Mutating a minibinder against a radical SAM protein

The target is a radical SAM core domain-containing protein from the Terrabacteria group.

Target sequence: MKTEKKFSLGRIYYPVKTLGPGNRVGIWMNGCNRGCAGCISPELQHYDASKEITVKELMLMIHRIQYPIEGFTISGGEPFYNPDALNEIVQSLADVCDDILIYTGYTIEELRLQENEAINTVLNTCAALIDGSYIKELNDNRGLRGSSNQKCLIFKYQDKYKGIETADRALQNVMYGNKVLTIGIPQGDINL

Starting binder, 63 residues: SKKRTLYMIDVDVEKLPTTKEEAKKVLDKLKDKLGIPPGSKVIISFVNKNGKTIFYTFRLKKN

The two are predicted to dock like this:
Amino acid sequence: MKTEKKFSLGRIYYPVKTLGPGNRVGIWMNGCNRGCAGCISPELQHYDASKEITVKELMLMIHRIQYPIEGFTISGGEPFYNPDALNEIVQSLADVCDDILIYTGYTIEELRLQENEAINTVLNTCAALIDGSYIKELNDNRGLRGSSNQKCLIFKYQDKYKGIETADRALQNVMYGNKVLTIGIPQGDINL
Amino acid sequence: SKKRTLYMIDVDVEKLPTTKEEAKKVLDKLKDKLGIPPGSKVIISFVNKNGKTIFYTFRLKKN
Repeated sequence: MKTEKKFSLGRIYYPVKTLGPGNRVGIWMNGCNRGCAGCISPELQHYDASKEITVKELMLMIHRIQYPIEGFTISGGEPFYNPDALNEIVQSLADVCDDILIYTGYTIEELRLQENEAINTVLNTCAALIDGSYIKELNDNRGLRGSSNQKCLIFKYQDKYKGIETADRALQNVMYGNKVLTIGIPQGDINL
Repeated sequence: SKKRTLYMIDVDVEKLPTTKEEAKKVLDKLKDKLGIPPGSKVIISFVNKNGKTIFYTFRLKKN
């Protein structure tokens, strides 16, 4: 009983090197029901219906990538904003590569407490989860988490993800003629 | 107080760098406009004429 789920796509980009190990496809989903003032990607909080696509359409974009995909990173506003769509995305991506890293503003405890079958299936499928709200004052400039209250939960590929909690962050600046797309976890204001 | 992990801005660069030295000059020219703080590890990347993505990595000086 599969339906063709829709979601609002903020951006897709390959290759991303600054949000997980290897050459990854980055997928940023629009929409957030958390409304965080310190949100790490505040421009993606609104669900933009003009950017709605189906999961089938996303997979057509993925299958056009002619270079090796070493993983997927899902971020955006809040990927768990629509857990049914997120689950269909994650299951479809896993057929291509099951190294799937998800950024969420919920803690894993909050996600489990919802007792939602789609959420649990996502958590059982993904390779890694970076959970918890971004808190600017706790941004310690370390690893792929945005702030120190967030957990880096590694479920698969432990050797590949070794050191992500302490890794030196980078900002990837992709040049397109007269435009630059910047991808990464920003530096905090903490003096070192 | 707002932070971004993904954004696009217009820049004044007429051609893609072909060496790491050229990429560093581009970075130095643009770092303030791009909002890149001192001390950052930075990758400059682009797709070359052969369709391959090129990466140059730098560490900016701290103030």

Every structure and outcome here is a computed view of the interface, and none is a laboratory measurement.

The first design makes two binder mutations, L34M and I44L, which together are expected to weaken binding sharply. In the parent sequence, L34 on the helix just grazes target N173, while I44 on the second strand rests against target M175. The mutant cannot be placed on the target with confidence. Both swaps keep a hydrophobic side chain, so shape may matter, though either could be responsible.

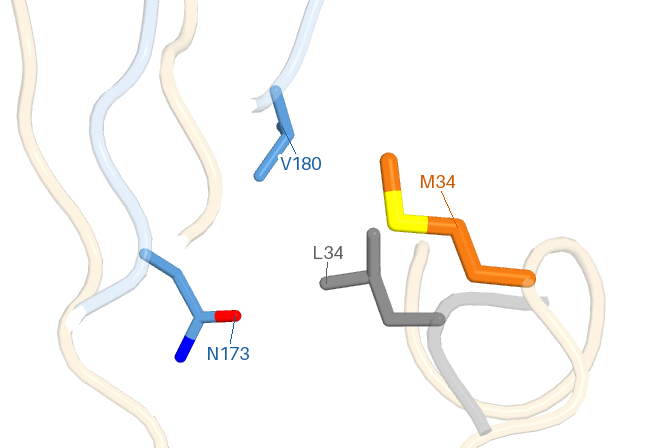
L34M with target N173 and V180, showing the old side chain in gray, the new one in orange and target residues in blue. In every panel, a dashed line is a polar contact in that particular model; the discussion ignores those that don't recur across predictions.

Next comes M8F, on the binder's first strand. The predicted verdict is a large loss. Methionine lies against target K179, V180 and L181, whereas phenylalanine yields no reliable pose. A rigid ring may not fit where a flexible chain does.

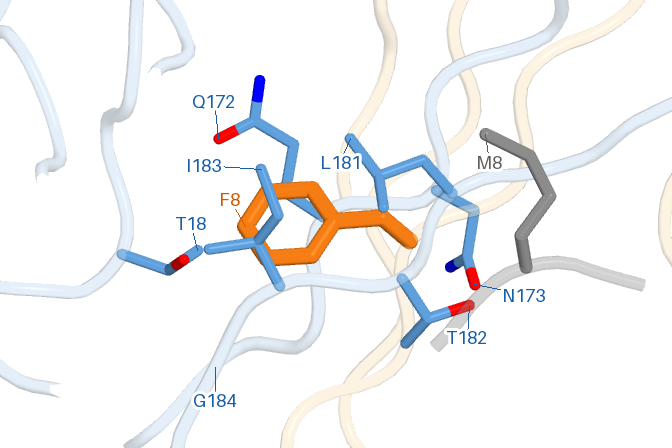
M8F with target residues including L181, T182 and I183.

Pairing K3E with D10T is expected to weaken the complex greatly. The binder's K3, in the opening loop, touches target Y134 and P186 and forms a salt bridge with D189. Its D10, on the first strand, forms another with target K179. Neither replacement can keep its bridge, which may be why no convincing complex emerges.

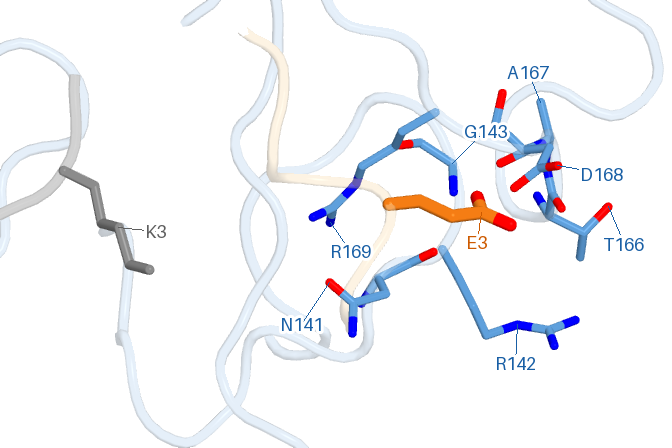
K3E with target residues including N141, R142, D168 and R169.

T5P, on the first strand, is expected to weaken binding. The backbone hydrogen bond to target G184 survives, but binder K3 loses contact with target Y134. Proline restricts the backbone and may disturb the neighboring loop.

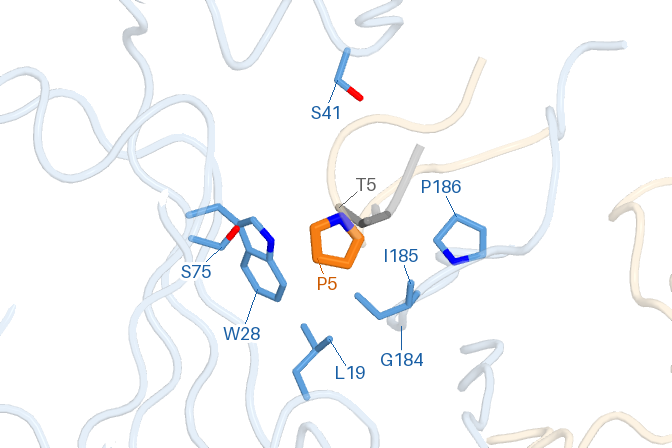
T5P with target residues including W28, S75 and G184.

K3E appears again, now with S45Q, and the computed verdict is a large loss. Binder S45, on the second strand, makes backbone hydrogen bonds with target N173 and M175, and the mutant has no dependable placement. Glutamine might crowd this pairing, or the charge reversal near target D189 might be to blame.

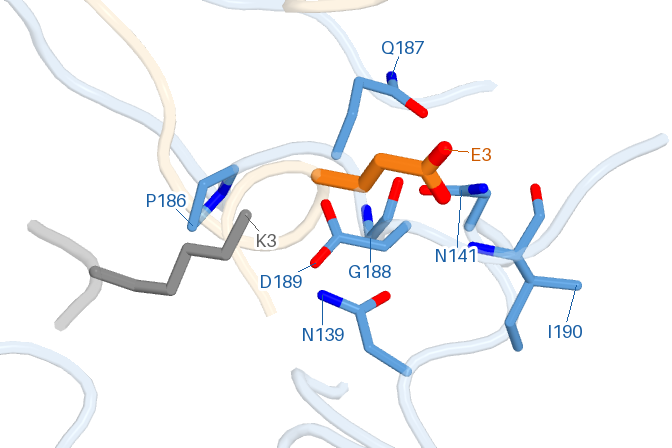
K3E with target residues including P186, Q187 and D189.

Together, K3D and Y7K are expected to strengthen the complex. Binder D3 gives up the lysine's contacts and instead hydrogen-bonds to target S75 and sits against G76, while binder R4 takes over target Y134 and P186. On the first strand, K7 keeps the backbone bond to target T182 but shifts its packing to L192. Neither mutation can claim the gain alone, but the bridge to target D189 is evidently dispensable here. This design becomes the parent sequence.

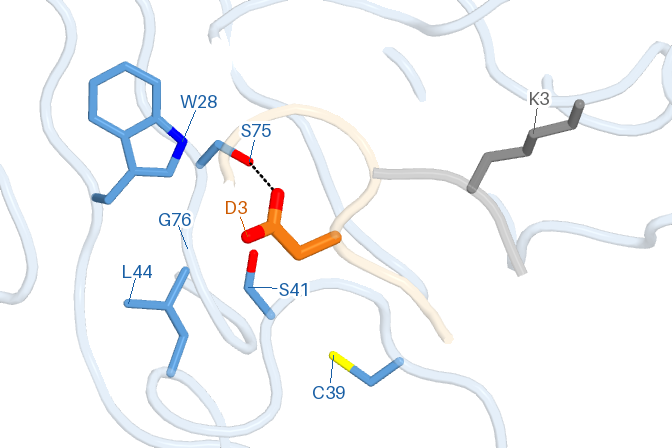
K3D with target residues including S41, S75 and G76.

K2N and R4W, both in the opening loop, are expected to weaken binding severely. Binder K2 only brushes target C36. R4 does much more, lying against target I40, Y134 and P186 and hydrogen-bonding to the backbone of P186 and G188, despite the like charge of R169 nearby. The mutant's position is uncertain, and losing the arginine seems the likelier cause, though it is not tested alone.

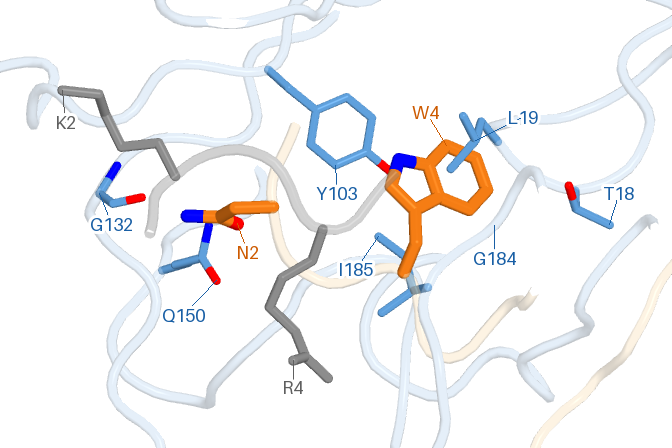
R4W and K2N with target residues including L19, Y103 and I185.

For L6F, on the first strand, the predicted verdict is a loss. Leucine nestles among target R11, W28, L181 and I183, and its backbone hydrogen-bonds to target S41. Phenylalanine reaches target L44 but lets go of I183 and S41, suggesting that the ring is too bulky to sit the same way.

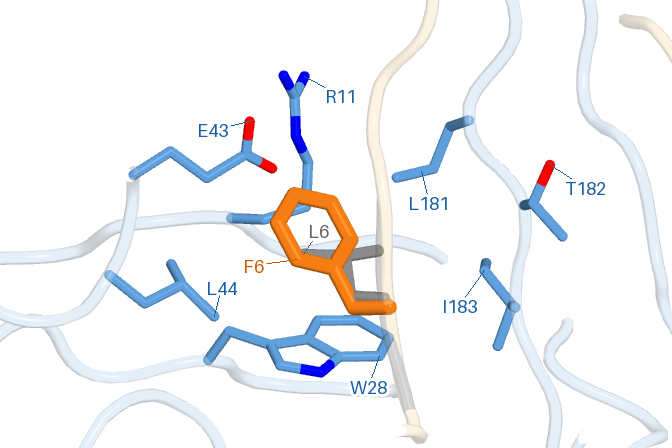
L6F with target residues including R11, W28, L44 and L181.

Combining R4E with K7Y is expected to weaken the complex greatly. The first reverses the charge of the binder's well-connected arginine, and the second restores tyrosine where lysine meets target L192. No trustworthy pose results. Both designs that replace R4 fare badly, which hints at its importance, although each carries a second mutation.

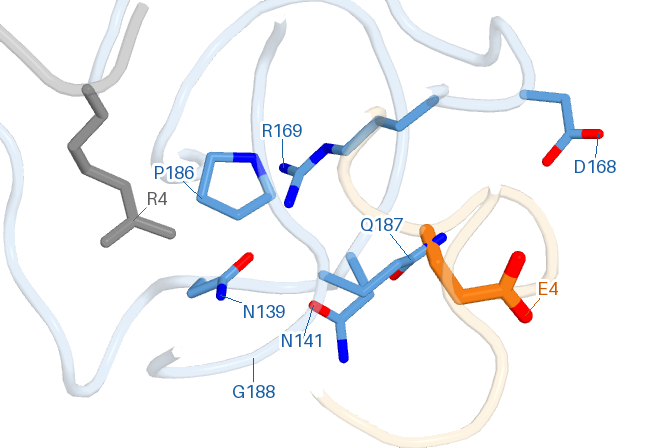
R4E with target residues including R169, P186 and G188.

F46L is expected to weaken binding sharply. This second-strand phenylalanine leans on target M175, and with leucine the prediction finds no clear arrangement. That contact hardly explains so large an effect, so the ring may also support the binder's own fold.

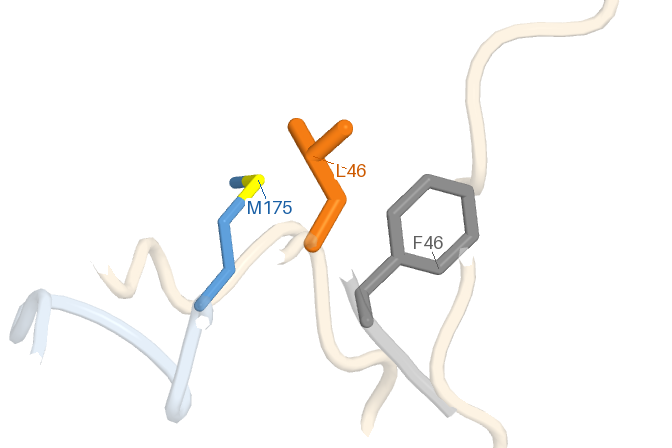
F46L with target M175.

The next design carries K2L and S40N, and the computed verdict is a loss. Binder position 2 trades a glancing contact with target C36 for one with S133. On the second strand, N40 touches and hydrogen-bonds to target Q187, which serine scarcely reaches. These contacts do not explain the decline.

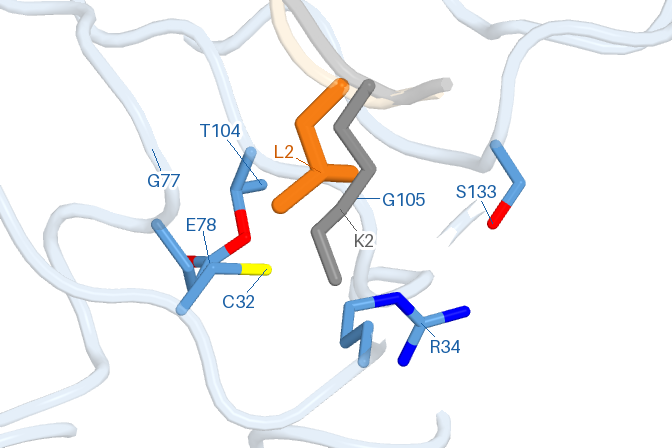
K2L with target residues including C32, R34 and S133.

T5I is expected to strengthen the complex. In the current parent sequence, threonine touches target L19 and Y103 and hydrogen-bonds to W28 and S75. Isoleucine keeps the backbone bond to target G184 but settles against T182, P186, I190 and L192, a largely nonpolar patch that plausibly suits it. The loop adjusts too: binder D3 moves from target S75 and G76 to Y134, while binder R4 leaves Y134 for S75 and Y103. T5I joins the parent sequence.

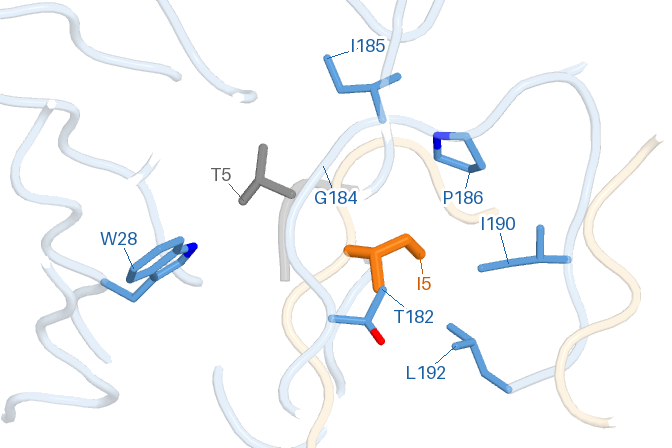
T5I with target residues including T182, P186, I190 and L192.

D3M with F55W is expected to weaken binding. Binder M3 adds contacts with target G146, I185 and P186, and W55, on the third strand, adds target Q172 to P15 and K17. Meanwhile binder R4 exchanges target S75 and Y103 for L192 and a salt bridge to E43, and binder I5 loses target T182. The rearrangement may cost more than the added packing returns.

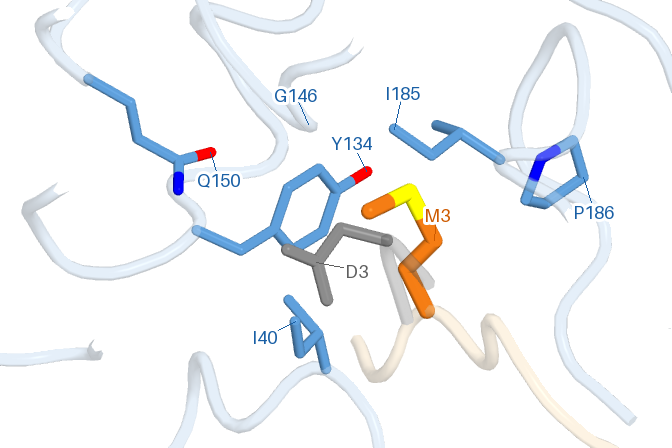
D3M with target residues including Y134, G146, I185 and P186.

For I5N with F55Q, the predicted verdict is a large loss. Binder N5 leaves the nonpolar patch and hydrogen-bonds to target W28 and S75, much as threonine does. Binder Q55 gains a hydrogen bond to target K17 but loses P15, and binder K7 parts from target L192. Polar bonds seem a poor substitute for this packing, though the two mutations cannot be separated.

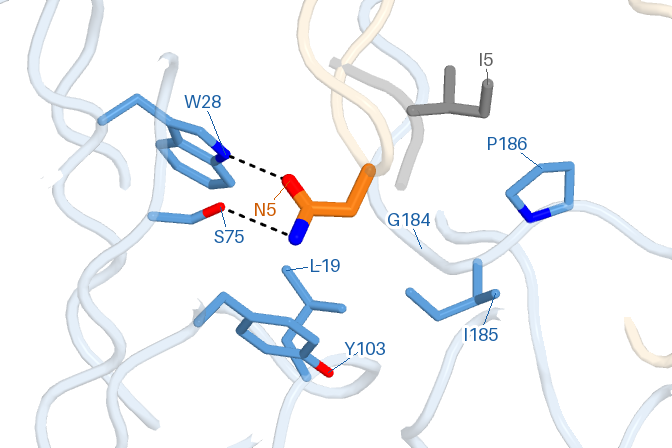
I5N with target residues including L19, W28 and S75.

M8E is expected to strengthen the complex. In the parent sequence, methionine lies against target Y176, K179, V180 and L181. Glutamate stays against K179, hydrogen-bonds to Y176 and forms a salt bridge with target R11. With basic residues and a hydroxyl within reach, this site appears to suit a flexible acid better than methionine or phenylalanine. The mutation is kept.

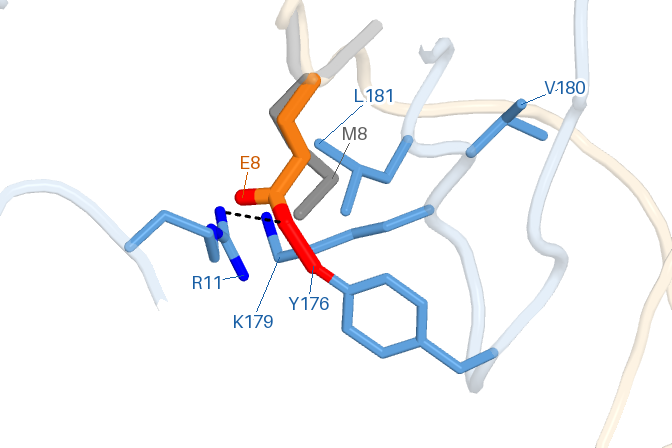
M8E with target R11, Y176, K179, V180 and L181.

The best design carries K3D, T5I, Y7K and M8E, and is predicted to bind far better than the starting binder, with a confidently modelled interface.

Final sequence: SKDRILKEIDVDVEKLPTTKEEAKKVLDKLKDKLGIPPGSKVIISFVNKNGKTIFYTFRLKKN

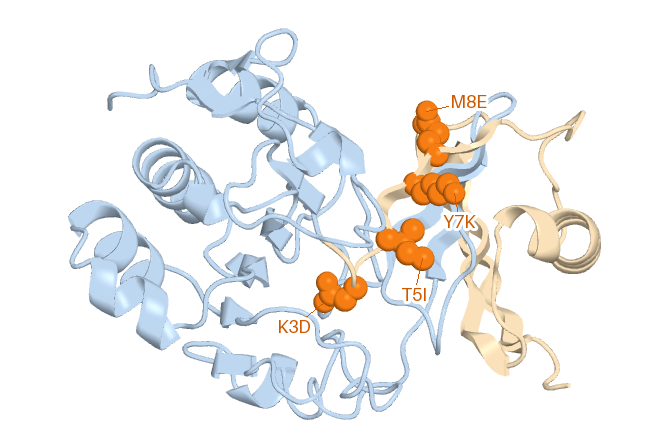
The whole final complex, with the target in pale blue, the binder in pale orange and side chains that differ from the start as orange spheres.

The predictions favor a binder that pairs backbone to backbone with this target along two stretches: binder residues 5 to 11 with target N178 to G184, and binder residues 41 to 45 with target L171 to M175. On the binder's first strand, they favor a hydrophobic isoleucine at 5, leucine at 6 and an acid at 8 that can reach target R11. Aspartate at 3 and lysine at 7 are favored as a pair, and phenylalanine at 46 belongs among the hydrophobic side chains around target M175. Binder R4, D10 and F55 also look worth keeping, though that evidence comes from double mutants.

The predictions disfavor proline at binder position 5, phenylalanine at 6 or 8, and leucine at 46. They also caution against trading nonpolar packing for hydrogen bonds at 5 and 55, or enlarging side chains merely to touch more of the target.